Designing a minibinder against Lsr2

The target is the nucleoid-associated protein Lsr2.

Target sequence: MAQKVKIILVDDLDEGEADETVRFALDGVSYEMDLSTANASKLRDALEPFVAKARKTSSGRASRGRAAAGRNQDSAQIRQWARENGYTVNSRGRIQAEIQEAYQKANS

Starting minibinder: GPEERAARLLRMLLAAAAYMLIGVRNIGNDRVVRRARRGMLRYIREAGPDSEAGRAIRRLLDMFLETVRRRRAAQ

Structure prediction before any mutation:
């Protein structure tokens, strides 16, 4: 008889089923909470007025120029495309040049 | 200025949320639960209990205390 294991996220507040993980950081320490949609909304509603007014740390502003900041996201797109088109692609590491060239030709 | 004040208040809210998380993950340890409650109450006083920030921290405290109450009732 084969065993199957299912992983169910448990809500950190009420031990019901969680629907999402909410992450926040304070003074360099990261925290995660697994929460139902309802409890995540309660947490976010408490924080929202102050999040909106506070200054965000933004590295995205430094990449607003014409820099090719999107090349990292292109790797994920290329891997997904390659898998759908019959190429063998590692989940990590560099994408083969053959695959990159095929992607560019197919999606130009 | 107003942006710096908002950042201070946000830090208090996040610290209160961290107390809540630590408390619920250690809910069988009465000392940890009591310290979490006291920490959240302290942040309510620091923000001003009648302030917008103080009321927001109170909502987080209420969520935490309800969790503690439900866990005790389940035993």
């Amino acid at each position: 008889m084969a065993q199957k294991v299912k992983i169910i996220l448990v809500d950190d507040l009420d031990e019901g089923e969680a629907d999402e993980t909410v992450r926040f950081a304070l003074d360099g320490v990261s925290y995660e909470m697994d929460l139902s949609t309802a409890n995540a909304s309660k947490l976010r509603d408490a924080l929202e007025p102050f999040v909106a007014k506070a200054r965000k740390t933004s590295s995205g502003r430094a990449s607003r120029g014409r820099a090719a900041a999107g090349r990292n996201q292109d790797s994920a797109q290329i891997r997904q495309w390659a898998r759908e088109n019959g190429y063998t692609v590692n989940s990590r590491g560099r994408i083969q040049a053959e695959i990159q060239e095929a992607y560019q030709k197919a999606n130009s | 200025g107003p942006e710096e004040r908002a950042a201070r208040l946000l830090r208090m809210l996040l610290a209160a949320a961290a107390y809540m998380l630590i408390g619920v993950r250690n809910i069988g340890n009465d000392r940890v639960v009591r310290r979490a409650r006291r920490g959240m109450l302290r942040y309510i006083r620091e923000a001003g209990p009648d302030s917008e920030a103080g009321r927001a921290i109170r909502r987080l405290l209420d969520m935490f205390l309800e969790t503690v109450r439900r866990r005790r009732a389940a035993q």

Every structure and binding outcome here is computed; none has been measured.

Problem: The starting design is the current lead. Its E3 grazes target K53 and A54, L10 rests against target F50 and V51, and R71 forms a salt bridge with target E15. What does E3Q/L10F/R71L do?

Solution: The mutant is predicted to bind much worse and is set aside. No reliable pose emerges. Phenylalanine may crowd the target's hydrophobic surface, and leucine cannot replace the salt bridge.

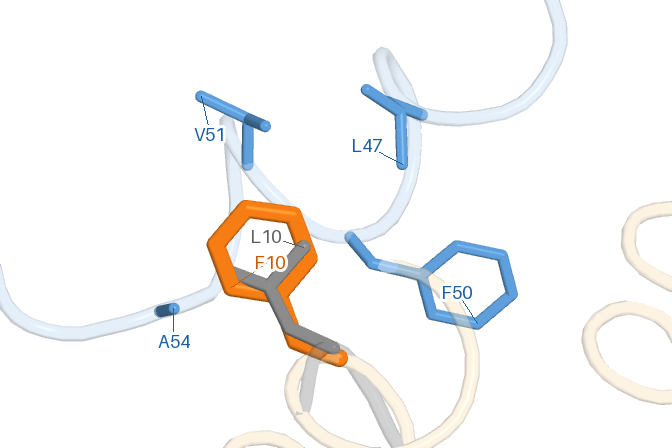
L10F near target L47, F50, V51 and A54, with the old side chain gray, the new one orange and target residues blue. Here and below, any dashes link polar atoms that lie close in one sampled model; the text counts only contacts that most of the models share.

Problem: What about E3Q/A7E/R71L? Binder A7 only brushes target A54, while E3 grazes K53 and A54 and R71 pairs with E15.

Solution: Predicted affinity is lower and the pose uncertain, so the lead stays. The drop is smaller than with L10F in place of A7E, hinting that position 10 is the more sensitive.

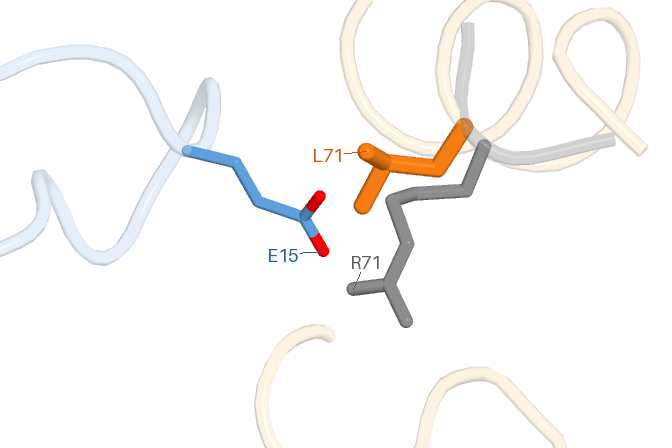
R71L beside target E15.

Problem: Binder L14 nestles among target F24, L26 and L47. R25 forms a salt bridge with target D12 and hydrogen-bonds to the E32 backbone, while T67 touches target L13 and bonds to its backbone. How does L14I/R25Y/T67L fare?

Solution: It is predicted to bind far worse, with no dependable pose, and is dropped. Isoleucine's branching may fit the hydrophobic patch poorly, and the other changes remove polar anchors.

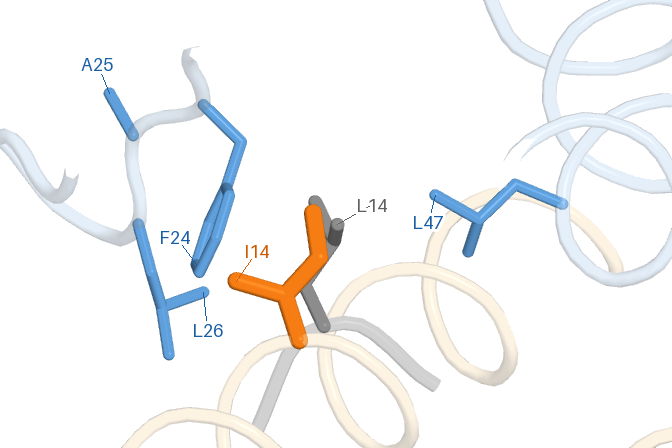
L14I among target F24, A25, L26 and L47.

Problem: Binder R71 lies along target E15 and pairs with its charge. What happens with R71Y alone?

Solution: Predicted affinity falls, and arginine stays. The pose is uncertain, but this single change suggests that the acidic target loop favors a positive partner over a neutral ring.

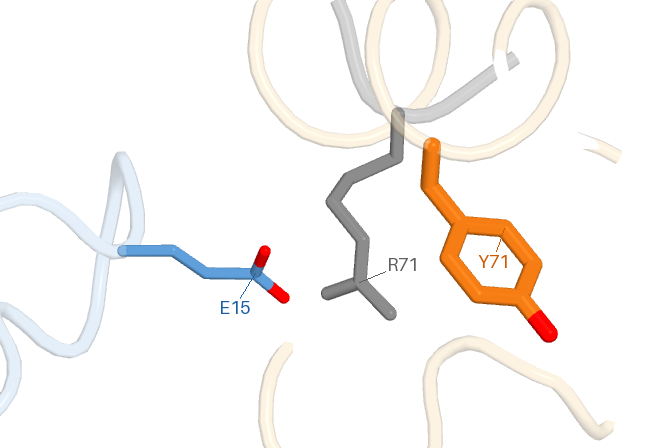
R71Y beside target E15.

Problem: Binder L9 leans on target F50, while R5 and I57 have no consistent contact with the target. What does R5E/L9Y/I57F do?

Solution: This mutant is predicted to bind better and becomes the current lead. Y9 still meets F50, E5 and F57 make no lasting contact, and binder R71 takes over from T67 in bonding to the target L13 backbone. Aromatic contact with F50 or firmer packing within the binder could help, but the contacts do not single out a cause.

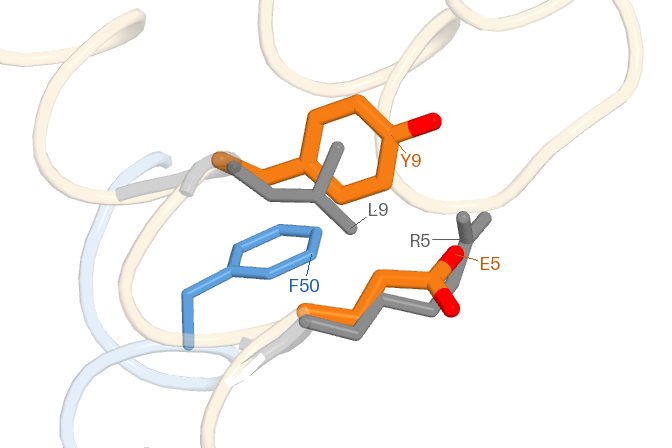
L9Y and R5E, shown with target F50.

Problem: Binder A6 touches target K53 and A54, L14 meets F24, L26 and L47, and L21 lies against D12 and M33. How does A6E/L14E/L21T compare?

Solution: Predicted affinity is much lower, and the lead is unchanged. The binder cannot be placed reliably. A carboxylate is probably costly to bury at position 14, and threonine offers less nonpolar surface at 21.

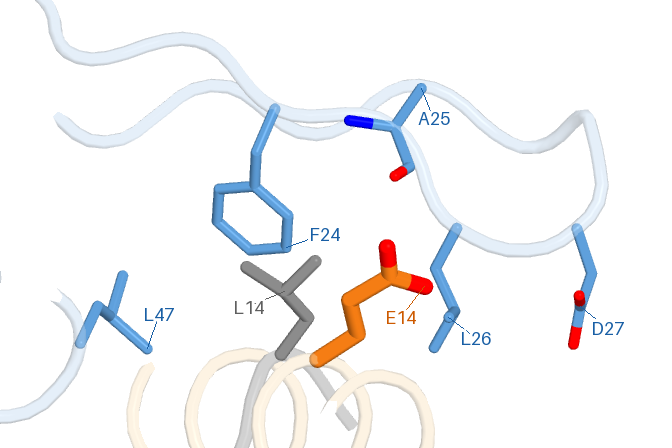
L14E near target F24, A25, L26, D27 and L47.

Problem: Binder T67 now touches target L13 without the hydrogen bond. What does T67A do?

Solution: The mutant is predicted to bind better and takes the lead. A67 keeps the contact, although binder R71 loses its bond to the target L13 backbone. Alanine favors helices and spares a hydroxyl from sitting against a leucine, either of which could explain the gain.

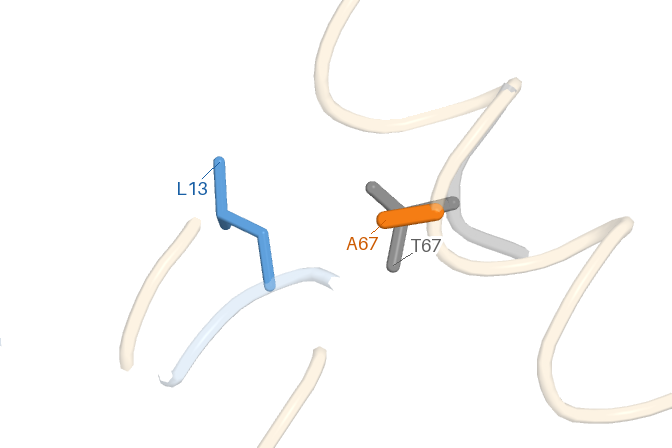
T67A beside target L13.

Problem: Binder R25 pairs with target D12, A53 sits against F50, and R70 skims target D14. What comes of R25K/A53Q/R70Y?

Solution: Predicted affinity is lower, so none is kept. Yet K25 retains the salt bridge, Q53 still meets F50, Y70 settles against target D14, and binder M63 reaches target L43. These contacts do not explain the decline.

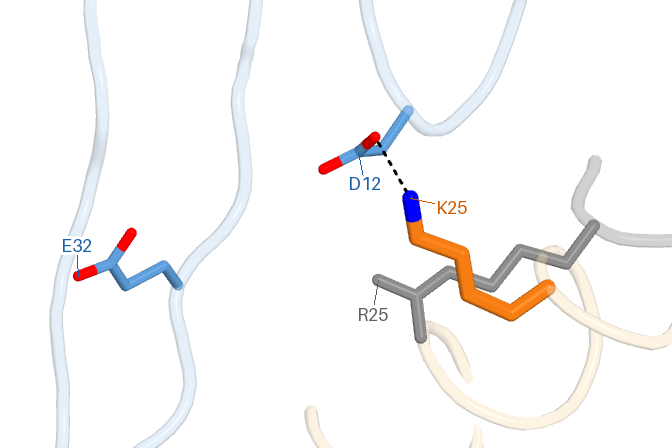
R25K with target D12 and E32.

Problem: Binder A7 lightly touches target A54, L14 rests on F24, and R25 pairs with D12. What about A7K/L14D/R25I?

Solution: The mutant is predicted to bind much worse and is discarded. Its pose is unresolved. Aspartate would bring charge to a hydrophobic patch, while isoleucine would deprive target D12 of its partner.

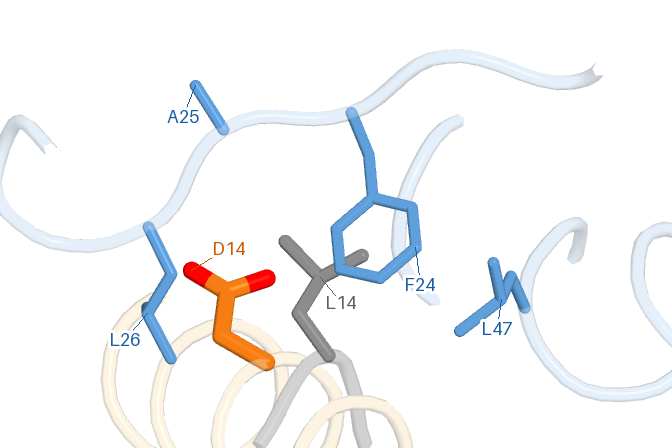
L14D near target F24, A25, L26 and L47.

Problem: Binder E3 touches target T57, E52 meets F50 and forms a salt bridge with K53, and M63 lies against K42. How does E3L/E52A/M63Q fare?

Solution: Predicted affinity drops sharply, and the lead stands. No trustworthy pose is found. Losing the charge pair or the nonpolar methionine might matter, but their effects cannot be separated.

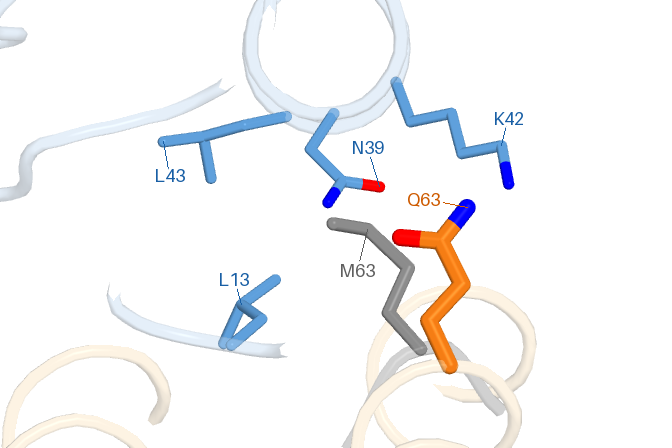
M63Q near target L13, N39, K42 and L43.

Problem: Binder E3 sits against target T57. What does E3Q do by itself?

Solution: Predicted affinity is about the same, and the change is not adopted. Q3 only brushes target K53, A54 and R55, while binder M63 picks up target L43. The charge here seems dispensable, suggesting that the earlier E3Q mutants suffered from their other changes.

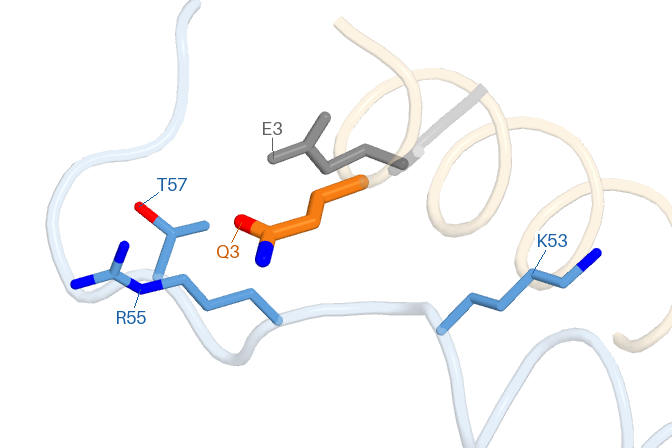
E3Q near target K53, R55 and T57.

Problem: Binder R25 pairs with target D12, and L60 touches A46. R71 lies along target E15, forms a salt bridge with it and bonds to the D12 backbone. What does R25E/L60W/R71N do?

Solution: It is predicted to bind far worse, lacks a reliable pose and is left behind. Both arginines facing the acidic loop are gone, and E25 would likely repel D12. Tryptophan may also crowd the target helix.

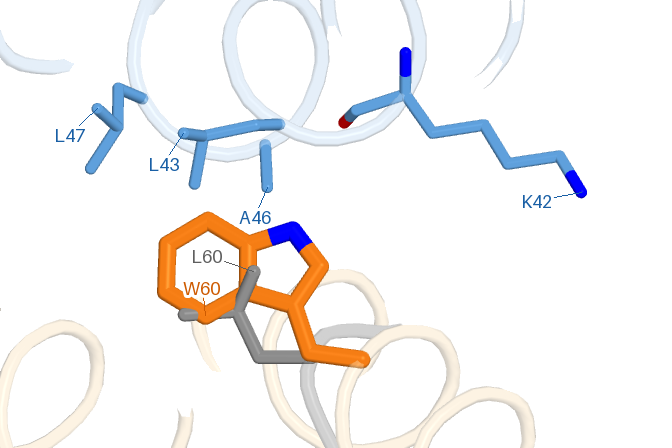
L60W near target K42, L43, A46 and L47.

Problem: Binder A53 sits against target F50. How does A53W compare?

Solution: Predicted affinity is much lower, so alanine remains. The pose is uncertain, but this change alone causes the loss, probably because there is too little room beside F50. Glutamine kept the contact earlier, so the trouble may be tryptophan's rigid bulk.

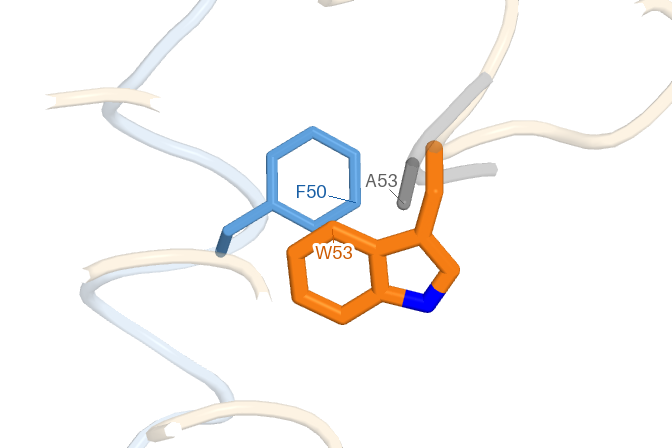
A53W beside target F50.

Problem: Binder G1, E5 and Y43 have no regular contact with the target. What happens with G1S/E5R/Y43D?

Solution: Predicted binding is essentially unchanged, and so is the lead. The new residues also stay clear of the interface, which probably explains the tolerance. Elsewhere, binder R59 reaches target A46, M63 reaches L43, and R71 bonds to the target L13 backbone, without evident benefit.

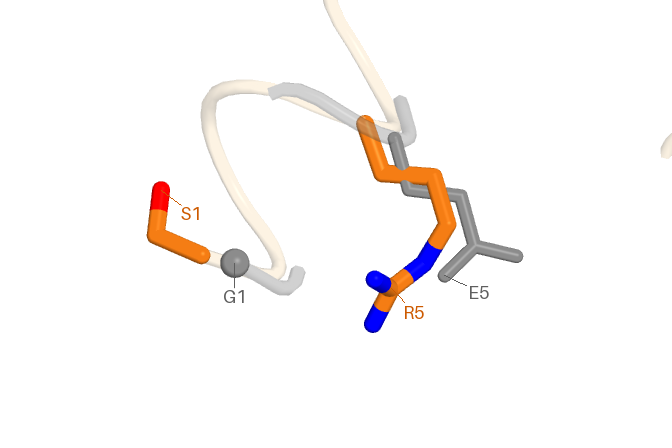
G1S and E5R, with no target residue near enough to be drawn.

Problem: Binder Y9 touches target F50, binder L13 meets L47 and F50, and M63 lies against K42. What does Y9D/L13V/M63W do?

Solution: Predicted affinity is higher, making this the current lead. D9 and V13 keep their predecessors' contacts, while W63 spreads across target L13, N39, K42 and L43. Binder L10 trades target L47 for A54, V24 gains D12, R25 bonds to the E32 backbone, and E52 lets go of F50 and K53. Tryptophan's broad face is a plausible source of the gain, though it is never tested alone. Evidently this design can do without a ring at position 9 or the E52 salt bridge.

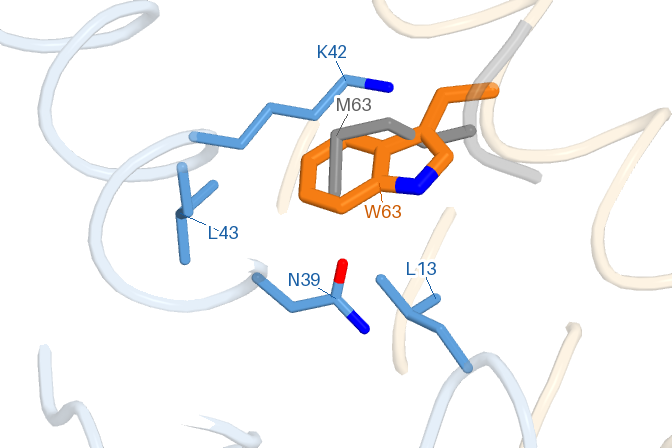
M63W among target L13, N39, K42 and L43.

Problem: Binder E3 now just grazes target T57 and S58. What about E3F?

Solution: The mutant is predicted to bind about as well and is not carried forward. F3 rests against both residues, and binder L60 touches target A46. Contact at this probably exposed edge seems to add little.

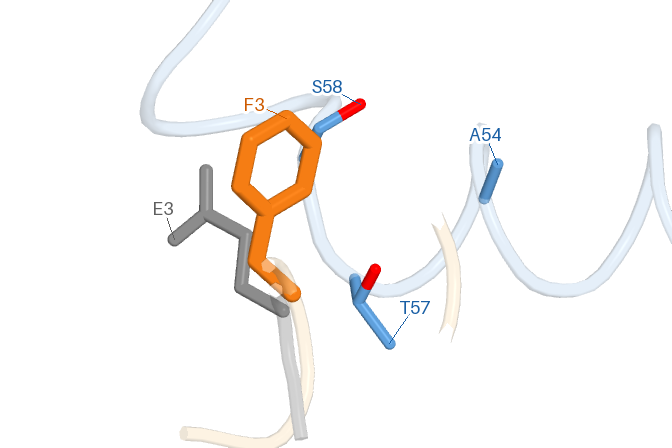
E3F near target A54, T57 and S58.

Problem: Binder L14 sits among target F24, L26 and L47, while A56 and F57 both touch F50. How does L14R/A56L/F57P fare?

Solution: It is predicted to bind much worse, with no settled pose, and the lead holds. Arginine would bury a charge, leucine may crowd F50, and proline is likely to disrupt the binder's third helix.

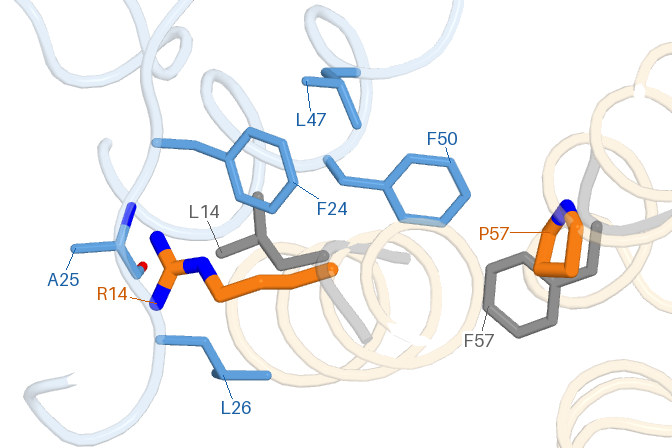
L14R and F57P with target F24, A25, L26, L47 and F50.

Problem: Binder E3 skims target T57 and S58, M20 touches target L13, and V24 meets target D12 and L13. What does E3F/M20F/V24I do?

Solution: Predicted affinity is far lower, and the mutant is dropped. F3 touches target T57, S58 and R61, F20 adds M33, and I24 keeps its contacts. Binder E4 and R11 form salt bridges with target R61 and D27, respectively, while A67 loses target L13. Since E3F alone is neutral, the extra bulk at 20 and 24 is the likelier cause, perhaps by disturbing the fit around target L13.

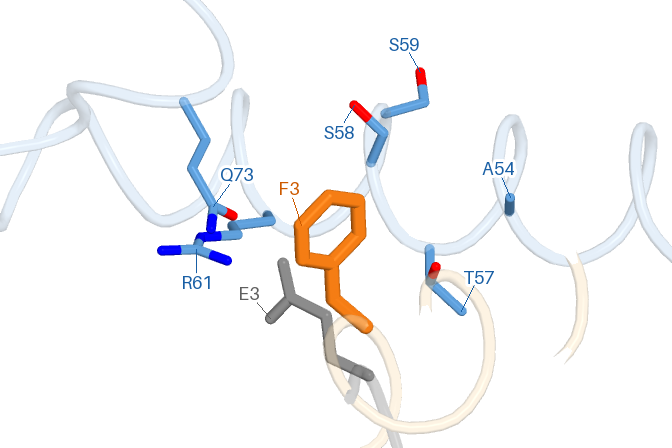
E3F near target A54, T57, S58, S59, R61 and Q73.

The best design carries R5E/L9D/L13V/I57F/M63W/T67A. It is predicted to bind far better than the starting design, with a confidently modelled interface.

Final sequence: GPEEEAARDLRMVLAAAAYMLIGVRNIGNDRVVRRARRGMLRYIREAGPDSEAGRAFRRLLDWFLEAVRRRRAAQ

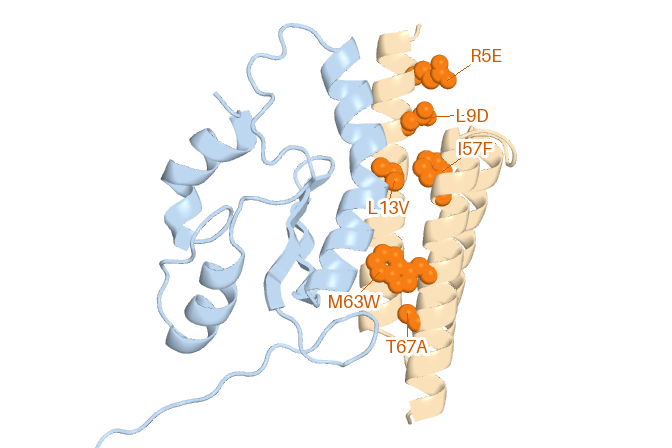
The final complex, with the target pale blue, the binder pale orange and side chains that differ from the start as orange spheres.

Against Lsr2, the predictions favor a nonpolar face on the binder's first helix. L10 and V13 meet target F50, L14 fits among F24, L26 and L47, and A17, A18 and L21 continue across F24, Y31 and M33. Every mutant replacing L14 is predicted to bind much worse, though each carries other changes. On the third helix, the favored arrangement puts small A53 and A56 beside target F50, together with F57, and a broad W63 over target L13, N39, K42 and L43.

Around the target's acidic loop, the predictions favor arginines at binder positions 25 and 71 to pair with D12 and E15, with M20, V24 and a small A67 against target L13. Position 3 tolerates varied side chains. They argue against charge at 14, tryptophan at 53, loss of either arginine and, less certainly, added bulk at 10, 20 and 24.